Side-chain substitutions in a minibinder against a bacterial CheW-like protein

The target was a bacterial CheW-like domain-containing protein, possibly represented here by a single domain, and the binder was a 72-residue miniprotein.

Target sequence: MEYFTFKANERYFGVEAQFVHRVLEGMPIARVPLVPACYLGLIYYRGDLFDVIDAANLLSSGAKSLNRKDARIVLFKWNQRKLALVPDEIIGLVWFDNIKGDGTVYSHNNFSVRIITPNAVWDSLLELSYGRPSKV

Starting binder: MKIMTLEEAEKFVKEKNLSEIDLDRLAKIAEENAKRGVFYASMTDEKTGVRVFYWLKNGTYTVATPDDVLNQ

The two are predicted to dock like this:
Amino acid sequence: MEYFTFKANERYFGVEAQFVHRVLEGMPIARVPLVPACYLGLIYYRGDLFDVIDAANLLSSGAKSLNRKDARIVLFKWNQRKLALVPDEIIGLVWFDNIKGDGTVYSHNNFSVRIITPNAVWDSLLELSYGRPSKV
Amino acid sequence: MKIMTLEEAEKFVKEKNLSEIDLDRLAKIAEENAKRGVFYASMTDEKTGVRVFYWLKNGTYTVATPDDVLNQ
Repeated sequence: MEYFTFKANERYFGVEAQFVHRVLEGMPIARVPLVPACYLGLIYYRGDLFDVIDAANLLSSGAKSLNRKDARIVLFKWNQRKLALVPDEIIGLVWFDNIKGDGTVYSHNNFSVRIITPNAVWDSLLELSYGRPSKV
Repeated sequence: MKIMTLEEAEKFVKEKNLSEIDLDRLAKIAEENAKRGVFYASMTDEKTGVRVFYWLKNGTYTVATPDDVLNQ
């Protein structure tokens, strides 16, 4: 199966390419007041409103994203849901066989790539909103 | 985007005919979210693309129109 792979704070992640709607570059993000640090703001793309999330902050607990003015924004659409991630770096499209679902780790070009689903990202976003009490 | 009081948000919803926006329900959703550590809620009027946020700690609303987002 083909996976869209990216880097977030020295970690590598893969999402099924079918969920990637578009990759944008240079699009200004409209900042929303009073949001947590992982929530970068909103973009409007061809009639759809996307929440834009810092991938490193969300997926690499306690990590800070790179400060990039020209960062790329990856738009995901699935099951009536929409969100966008800003990774530290896009790696590319990779084929992995025999995927066992979310959390599976594969080796690619000396990188450990963790497979994630859009639902798992969505659940992580809800878990990290507004200083929700930590499980630890 | 503009931070609004309840009164300002009510006026905006009425003037723009945002029939899918229910400010009382939005505030109640935020109160339920707070039980799991989420101190806001949002709701979208799908016909217009307008999103309304409610911020529990301040008791304020934020309205994001497509123009607000496109024009920053």

The site on the target was largely nonpolar. It comprised a loop from Pro28 to Tyr39, strand residues including Leu42, Ile43, Tyr44, Leu49 and Asp51, and the helical Ser129 and Tyr130. All structures and binding effects described here were computed rather than measured, and may be mistaken. Each design was made from, and compared with, the best one so far, termed the reference.

1. Val69→Leu lengthened a side chain in the binder's third helix that rested against Ala30, Leu42, Ile43 and Tyr44 of the target. The design ranked lower. No reliable pose emerged, so any explanation is tentative, but leucine may have fitted this nonpolar patch less well than the compact valine.

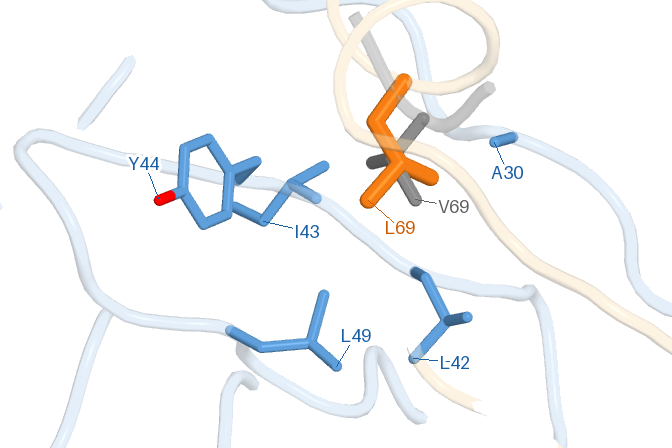
Val69→Leu near target Ala30, Leu42, Ile43, Tyr44 and Leu49, with the old side chain gray, the new one orange and target residues blue. Throughout, dashed lines are the polar contacts of just the one model drawn; the text goes by what most predictions agree on, which may be fewer bonds.

2. Met1→Leu/Leu70→Met altered the binder's N-terminus, which touched target Ala30, Arg31, Val32 and Leu42, and a third-helix residue lying on target Tyr44. Predicted binding was essentially unchanged. Both exchanges preserved hydrophobic character, but the pose was too uncertain to assign new contacts.

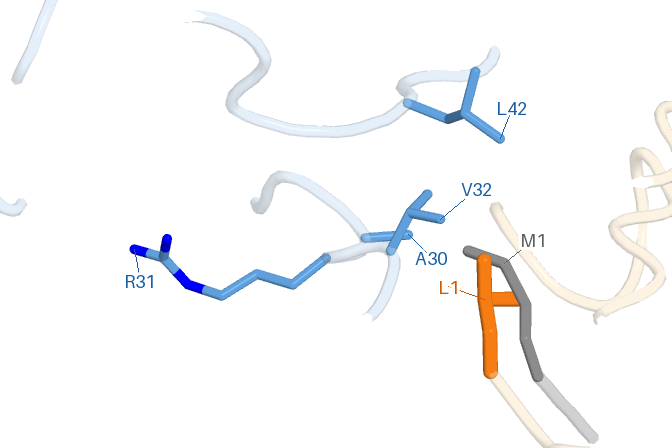
Met1→Leu with target Ala30, Arg31, Val32 and Leu42.

3. In Trp55→His/Asn58→Asp, the second-strand tryptophan had packed against target Leu34, Val35 and Tyr130, while the loop asparagine only grazed Leu34. The pair was predicted to boost binding and became the reference. His55 and Asp58 both lay against Leu34; binder Phe53 gained target Tyr39, and binder Met1 lost Ala30. A smaller ring may have let the strand settle differently, although neither substitution was tested alone.

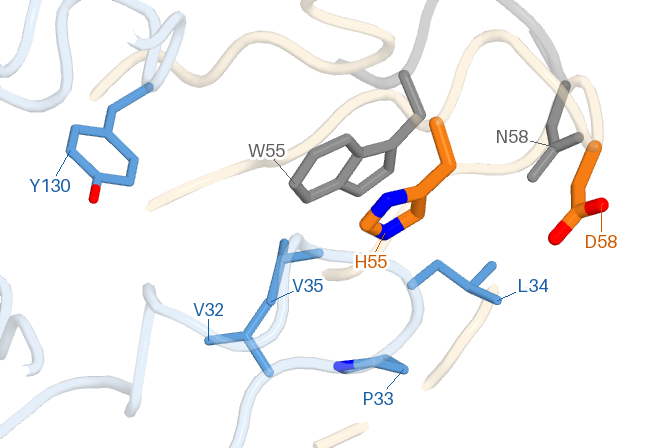
Trp55→His/Asn58→Asp with target Val32, Pro33, Leu34, Val35 and Tyr130.

4. Val38→Glu placed a charge at a binder loop position that scarcely reached target Leu128. The ranking hardly moved. Glutamate only brushed target Pro36 and Ser129, suggesting a position peripheral enough to leave the charge in water.

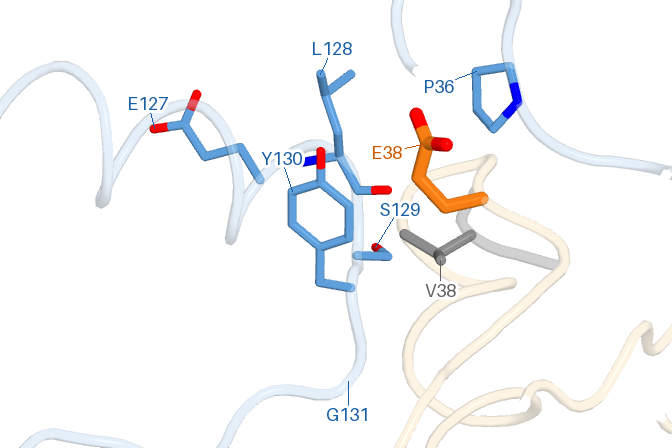
Val38→Glu with target Pro36 and Glu127 to Gly131.

5. Glu46→Asp/Val69→Ala shortened a loop residue with no persistent target contact and the valine seated on target Ala30, Leu42, Ile43 and Tyr44. This design was predicted to bind worse. Asp46 remained unengaged, Ala69 kept only Tyr44, and binder Leu70 lost that tyrosine, although Met1 regained target Ala30. Lost packing at position 69 was the likelier cause; with the leucine result, it suggested a patch sized for valine.

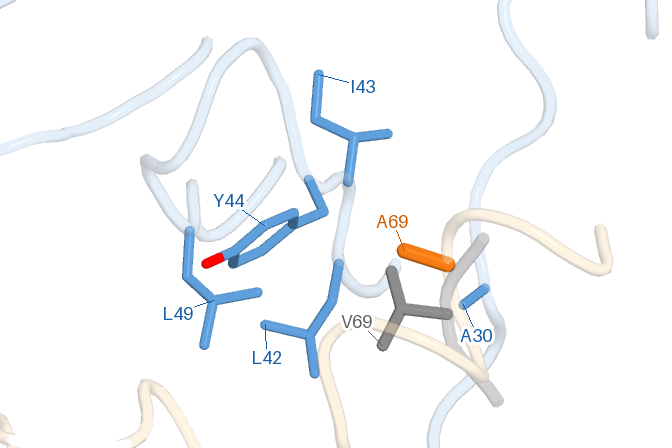
Val69→Ala with target Ala30, Leu42, Ile43, Tyr44 and Leu49.

6. Tyr40→Pro replaced a binder loop aromatic that, in the reference, lay on target Val35 and Pro36. The substitution was predicted to stabilize the complex and was carried forward. The pose shifted, and Pro40 met target Tyr39. Binder Met1, Ile3 and Phe39 gained target Ala30, Leu34 and Pro36, respectively, while Asp58 left Leu34. Proline restricts the backbone and may have held the loop in a shape suited to this surface.

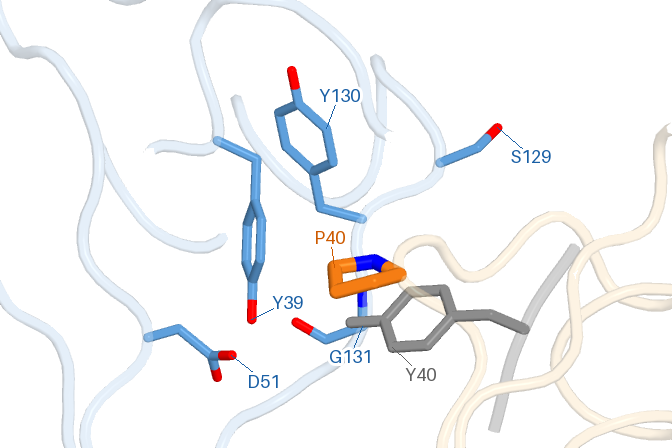
Tyr40→Pro, with the old binder laid onto the new pose, near target Tyr39, Asp51, Ser129, Tyr130 and Gly131.

7. Ser42→Glu changed a residue in the binder's first strand that made no lasting contact with the target. No appreciable effect on binding was predicted. Glutamate likewise found no steady partner, which probably explained the indifference.

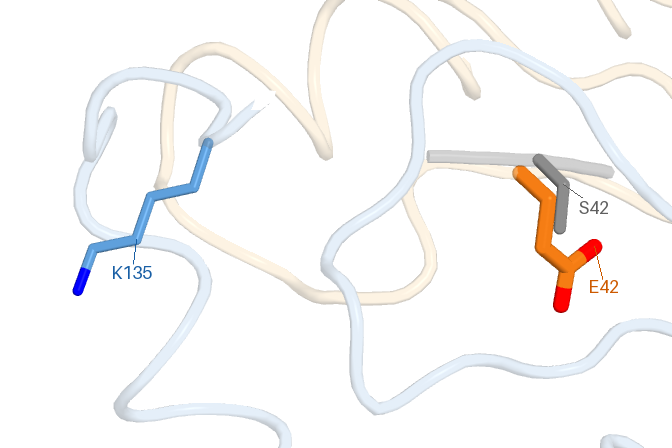
Ser42→Glu with target Lys135.

8. Ile3→Asp/Gln72→Met affected both ends of the binder. Ile3 had packed on target Pro33 and Leu34, and Gln72 on Pro28 and Ala30, with a hydrogen bond to the Pro28 backbone. Together they were predicted to diminish binding. Asp3 retained only Leu34, Met72 added Ile29 but lost the hydrogen bond, and binder Asp58 returned to Leu34. A carboxylate against a nonpolar loop was a plausible liability, though the two effects could not be separated.

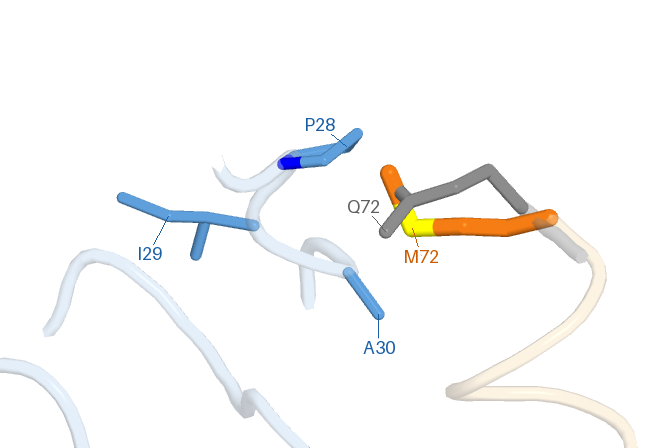
Gln72→Met with target Pro28, Ile29 and Ala30.

9. Pro40→Ala removed the binder ring that rested on target Tyr39. The design ranked far lower. In a shifted pose, alanine barely reached target Ser129, and binder Phe39 lost Pro36, although Met1 gained Arg31. Since both tyrosine and alanine fared worse than proline, its advantage probably came from the ring's shape or rigidity rather than from reduced bulk alone.

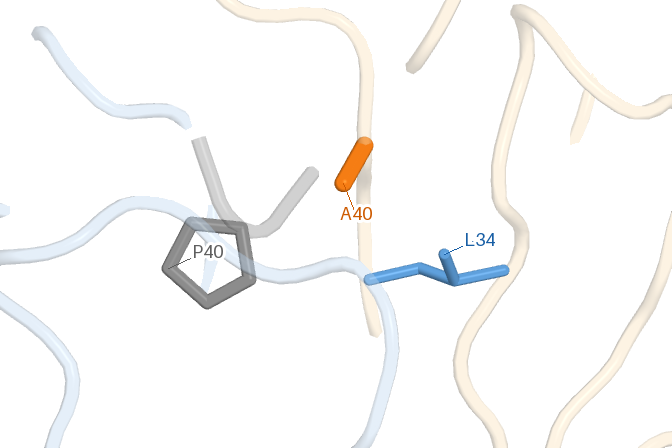
Pro40→Ala, with the old binder laid onto the new pose, near target Leu34.

10. Gly49→Asn added a side chain in the binder's second strand, where glycine had made only marginal contact with target Tyr44. Predicted to bind better, this design became the reference. Asn49 packed against target Tyr44 and Leu49 and formed hydrogen bonds to Tyr44 and the Gly47 backbone. It apparently occupied space that glycine had left empty.

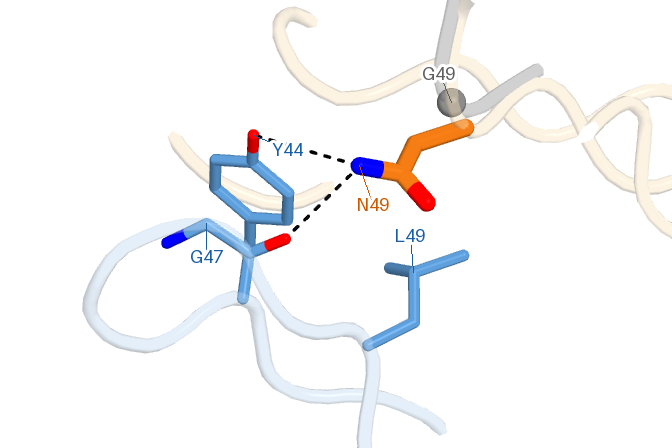
Gly49→Asn with target Tyr44, Gly47 and Leu49.

11. Thr62→Met lengthened a third-strand residue that sat on target Pro33. It was predicted to destabilize the complex severely. Methionine reached Val32 as well as Pro33, but the pose moved: binder Ile3 lost Pro33 and Leu34, and binder Phe39 lost target Tyr39, while Val38 gained Leu128 and Ser129. The longer side chain may have wedged apart surfaces that threonine allowed to meet.

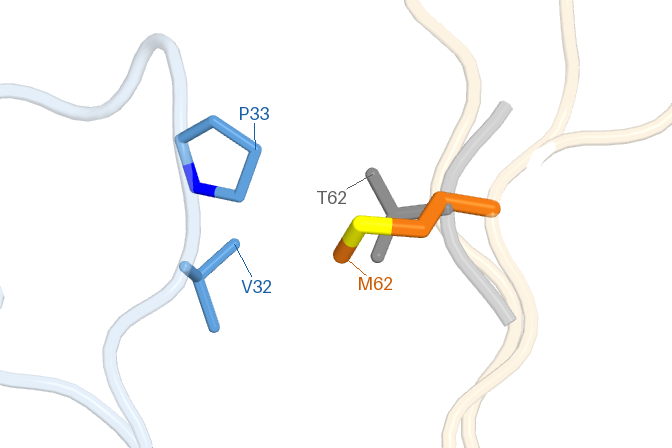
Thr62→Met with target Val32 and Pro33.

12. Asp68→Glu extended an acidic residue in the third helix that had no stable target contact. The design ranked alongside the reference. Glu68 also stayed clear of the target, so the extra methylene presumably mattered little.

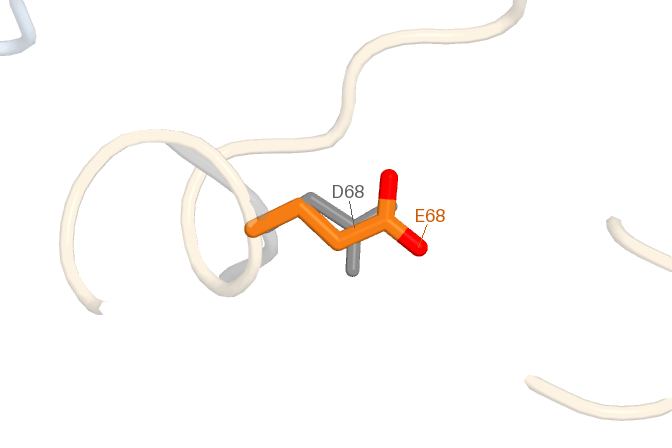
Asp68→Glu, with no target residue close enough to be drawn.

13. Gln72→Pro replaced the binder's last residue, which now lay along target Pro28, Ile29 and Ala30. Predicted binding stayed about level. Proline kept these contacts, and target Leu49 exchanged binder Asn49 for Val69. The glutamine amide therefore appeared dispensable.

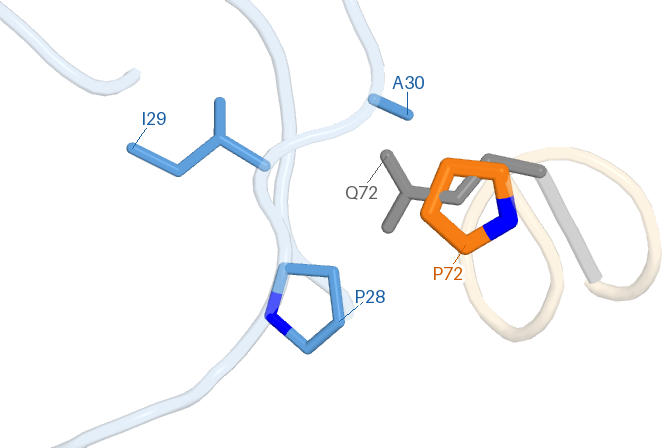
Gln72→Pro with target Pro28, Ile29 and Ala30.

14. Ile3→Leu/Pro66→Asp changed the binder residue on target Pro33 and Leu34 and a third-helix proline on target Tyr44. The combination ranked lower. Both new residues kept those partners, but binder Asn49 lost its packing on Tyr44, and target Leu49 lost binder Arg51 while gaining Val69. The charge beside Tyr44 seemed more suspect than the conservative leucine, though this design alone could not decide.

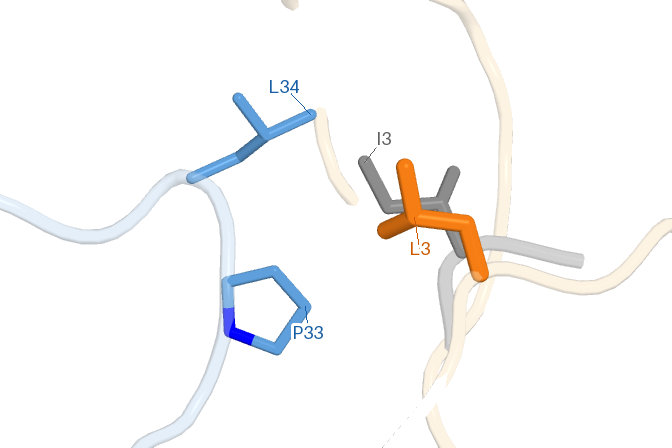
Ile3→Leu with target Pro33 and Leu34.

15. Ile3→Leu/Gly37→Trp combined the same exchange at target Pro33 and Leu34 with replacement of a loop glycine whose backbone hydrogen-bonded to target Ser129. Binding was predicted to be much the same. Leu3 retained its contacts, whereas tryptophan only skimmed target Leu126, Ser129, Tyr130 and Gly131. Binder Phe39 traded Pro36 and Cys38 for Asp51, and Pro40 lost target Tyr39. The large ring seemingly found no pocket to fill.

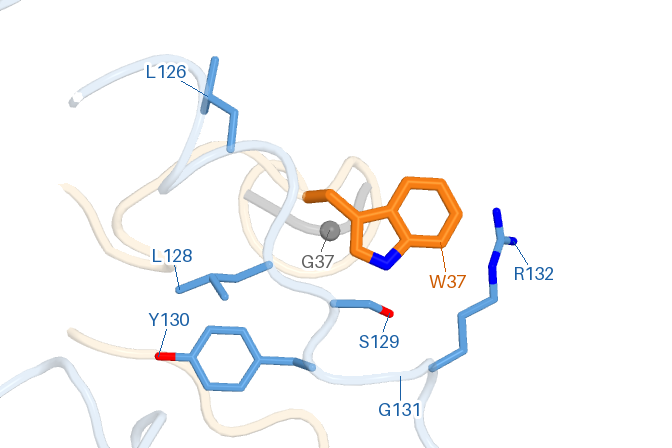
Gly37→Trp with target Leu126 and Leu128 to Arg132.

16. Gln72→Tyr put an aromatic ring at the terminus adjoining target Pro28, Ile29 and Ala30. The design ranked neither higher nor lower to any clear degree. Tyrosine exchanged Pro28 for Arg31, and binder Asn49 lost target Leu49. Tolerance of both proline and tyrosine suggested an undemanding edge position.

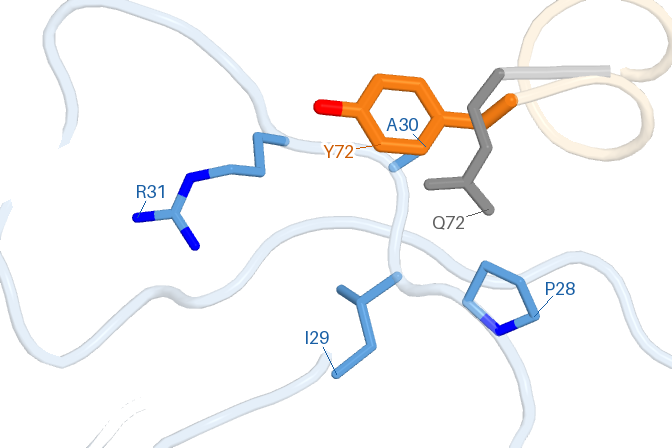
Gln72→Tyr with target Pro28, Ile29, Ala30 and Arg31.

17. Pro66→Asp, now on its own, replaced the proline packed against target Tyr44. It was predicted to diminish binding. Aspartate still touched the tyrosine, while binder Asn49 lost target Leu49. This substitution could thus account for the decline in design 14, probably because a carboxylate suited the aromatic ring less well than a rigid, nonpolar proline.

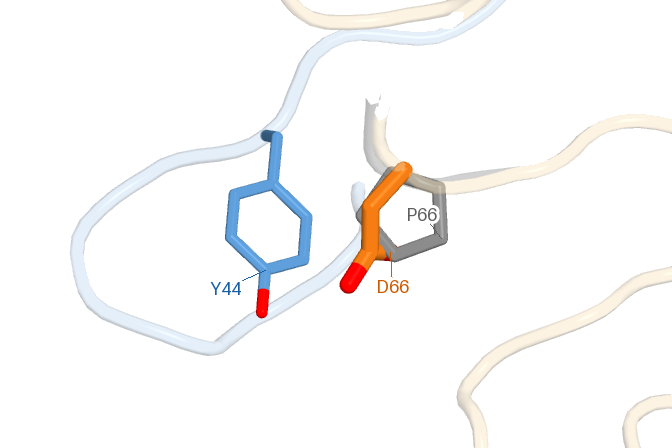
Pro66→Asp with target Tyr44.

18. Glu31→Lys reversed a charge in the binder's second helix, at a position without sustained target contact. The predicted stability of the complex was largely unaffected. Lysine was equally unengaged, presumably too distant for its charge to matter.

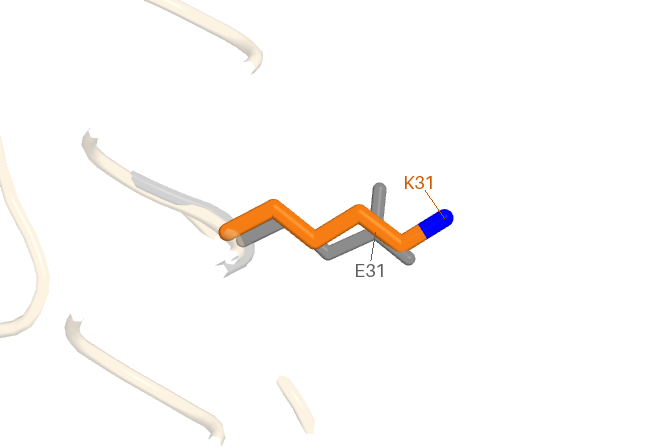
Glu31→Lys, with no target residue close enough to be drawn.

19. Val38→Glu/Asn49→Lys replaced a loop valine that grazed target Ser129 and the asparagine that packed on target Tyr44 and Leu49 and hydrogen-bonded to Tyr44 and Gly47. The design ranked higher and became the reference. Glu38 remained marginal. Lys49 kept the packing but lost the hydrogen bonds and approached the like charge of target Lys82. Binder Phe39 gained Val35 while losing Cys38, Tyr39 and Leu125, and Pro40 gained Val35 and Pro36. These contacts did not clearly explain the gain, and although Val38→Glu had been neutral in an earlier background, lysine was never tested alone.

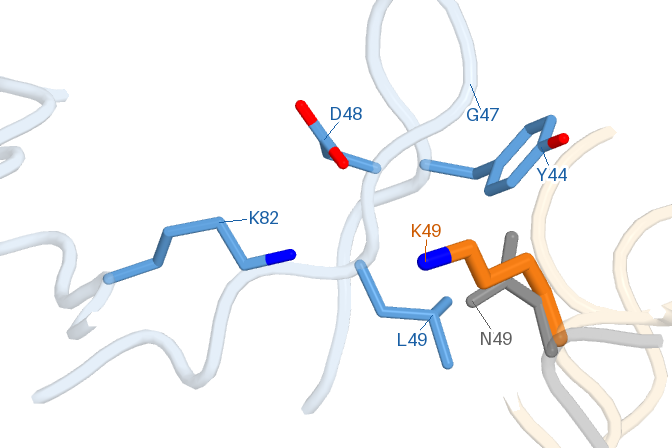
Asn49→Lys with target Tyr44, Gly47, Asp48, Leu49 and Lys82.

Design 19 was the best overall, carrying Val38→Glu/Tyr40→Pro/Gly49→Lys/Trp55→His/Asn58→Asp. It was predicted to bind far better than the starting design, with a confidently modelled interface.

Final binder: MKIMTLEEAEKFVKEKNLSEIDLDRLAKIAEENAKRGEFPASMTDEKTKVRVFYHLKDGTYTVATPDDVLNQ

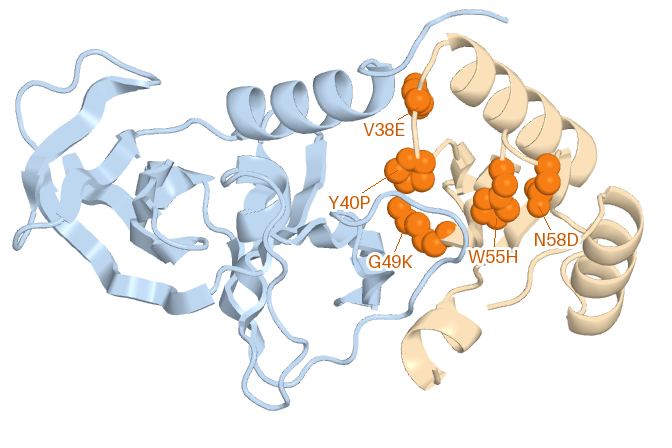
The final complex, with the target pale blue, the binder pale orange and side chains differing from the start shown as orange spheres.

Overall, the predictions favored closely fitting, mostly nonpolar side chains on two parts of the target. Around target Tyr44, they favored valine at binder position 69, proline at 66 and a side chain at 49 able to pack on Tyr44 and Leu49, where hydrogen bonding appeared optional. Along the target loop, they favored proline at binder position 40, the short threonine at 62, isoleucine or leucine at 3, and His55 together with Asp58. Binder Phe39, Phe53 and Arg51, the last forming a salt bridge with target Asp51, also supported the modelled interface but were never varied.

The predictions disfavored alanine at binder position 40, methionine at 62, leucine at 69 and aspartate at 66, and less certainly alanine at 69 and aspartate at 3, which were tested only in pairs. Substitutions at 31, 42 and 68, away from the interface, and those made singly at the edge positions 38 and 72 offered little predicted benefit.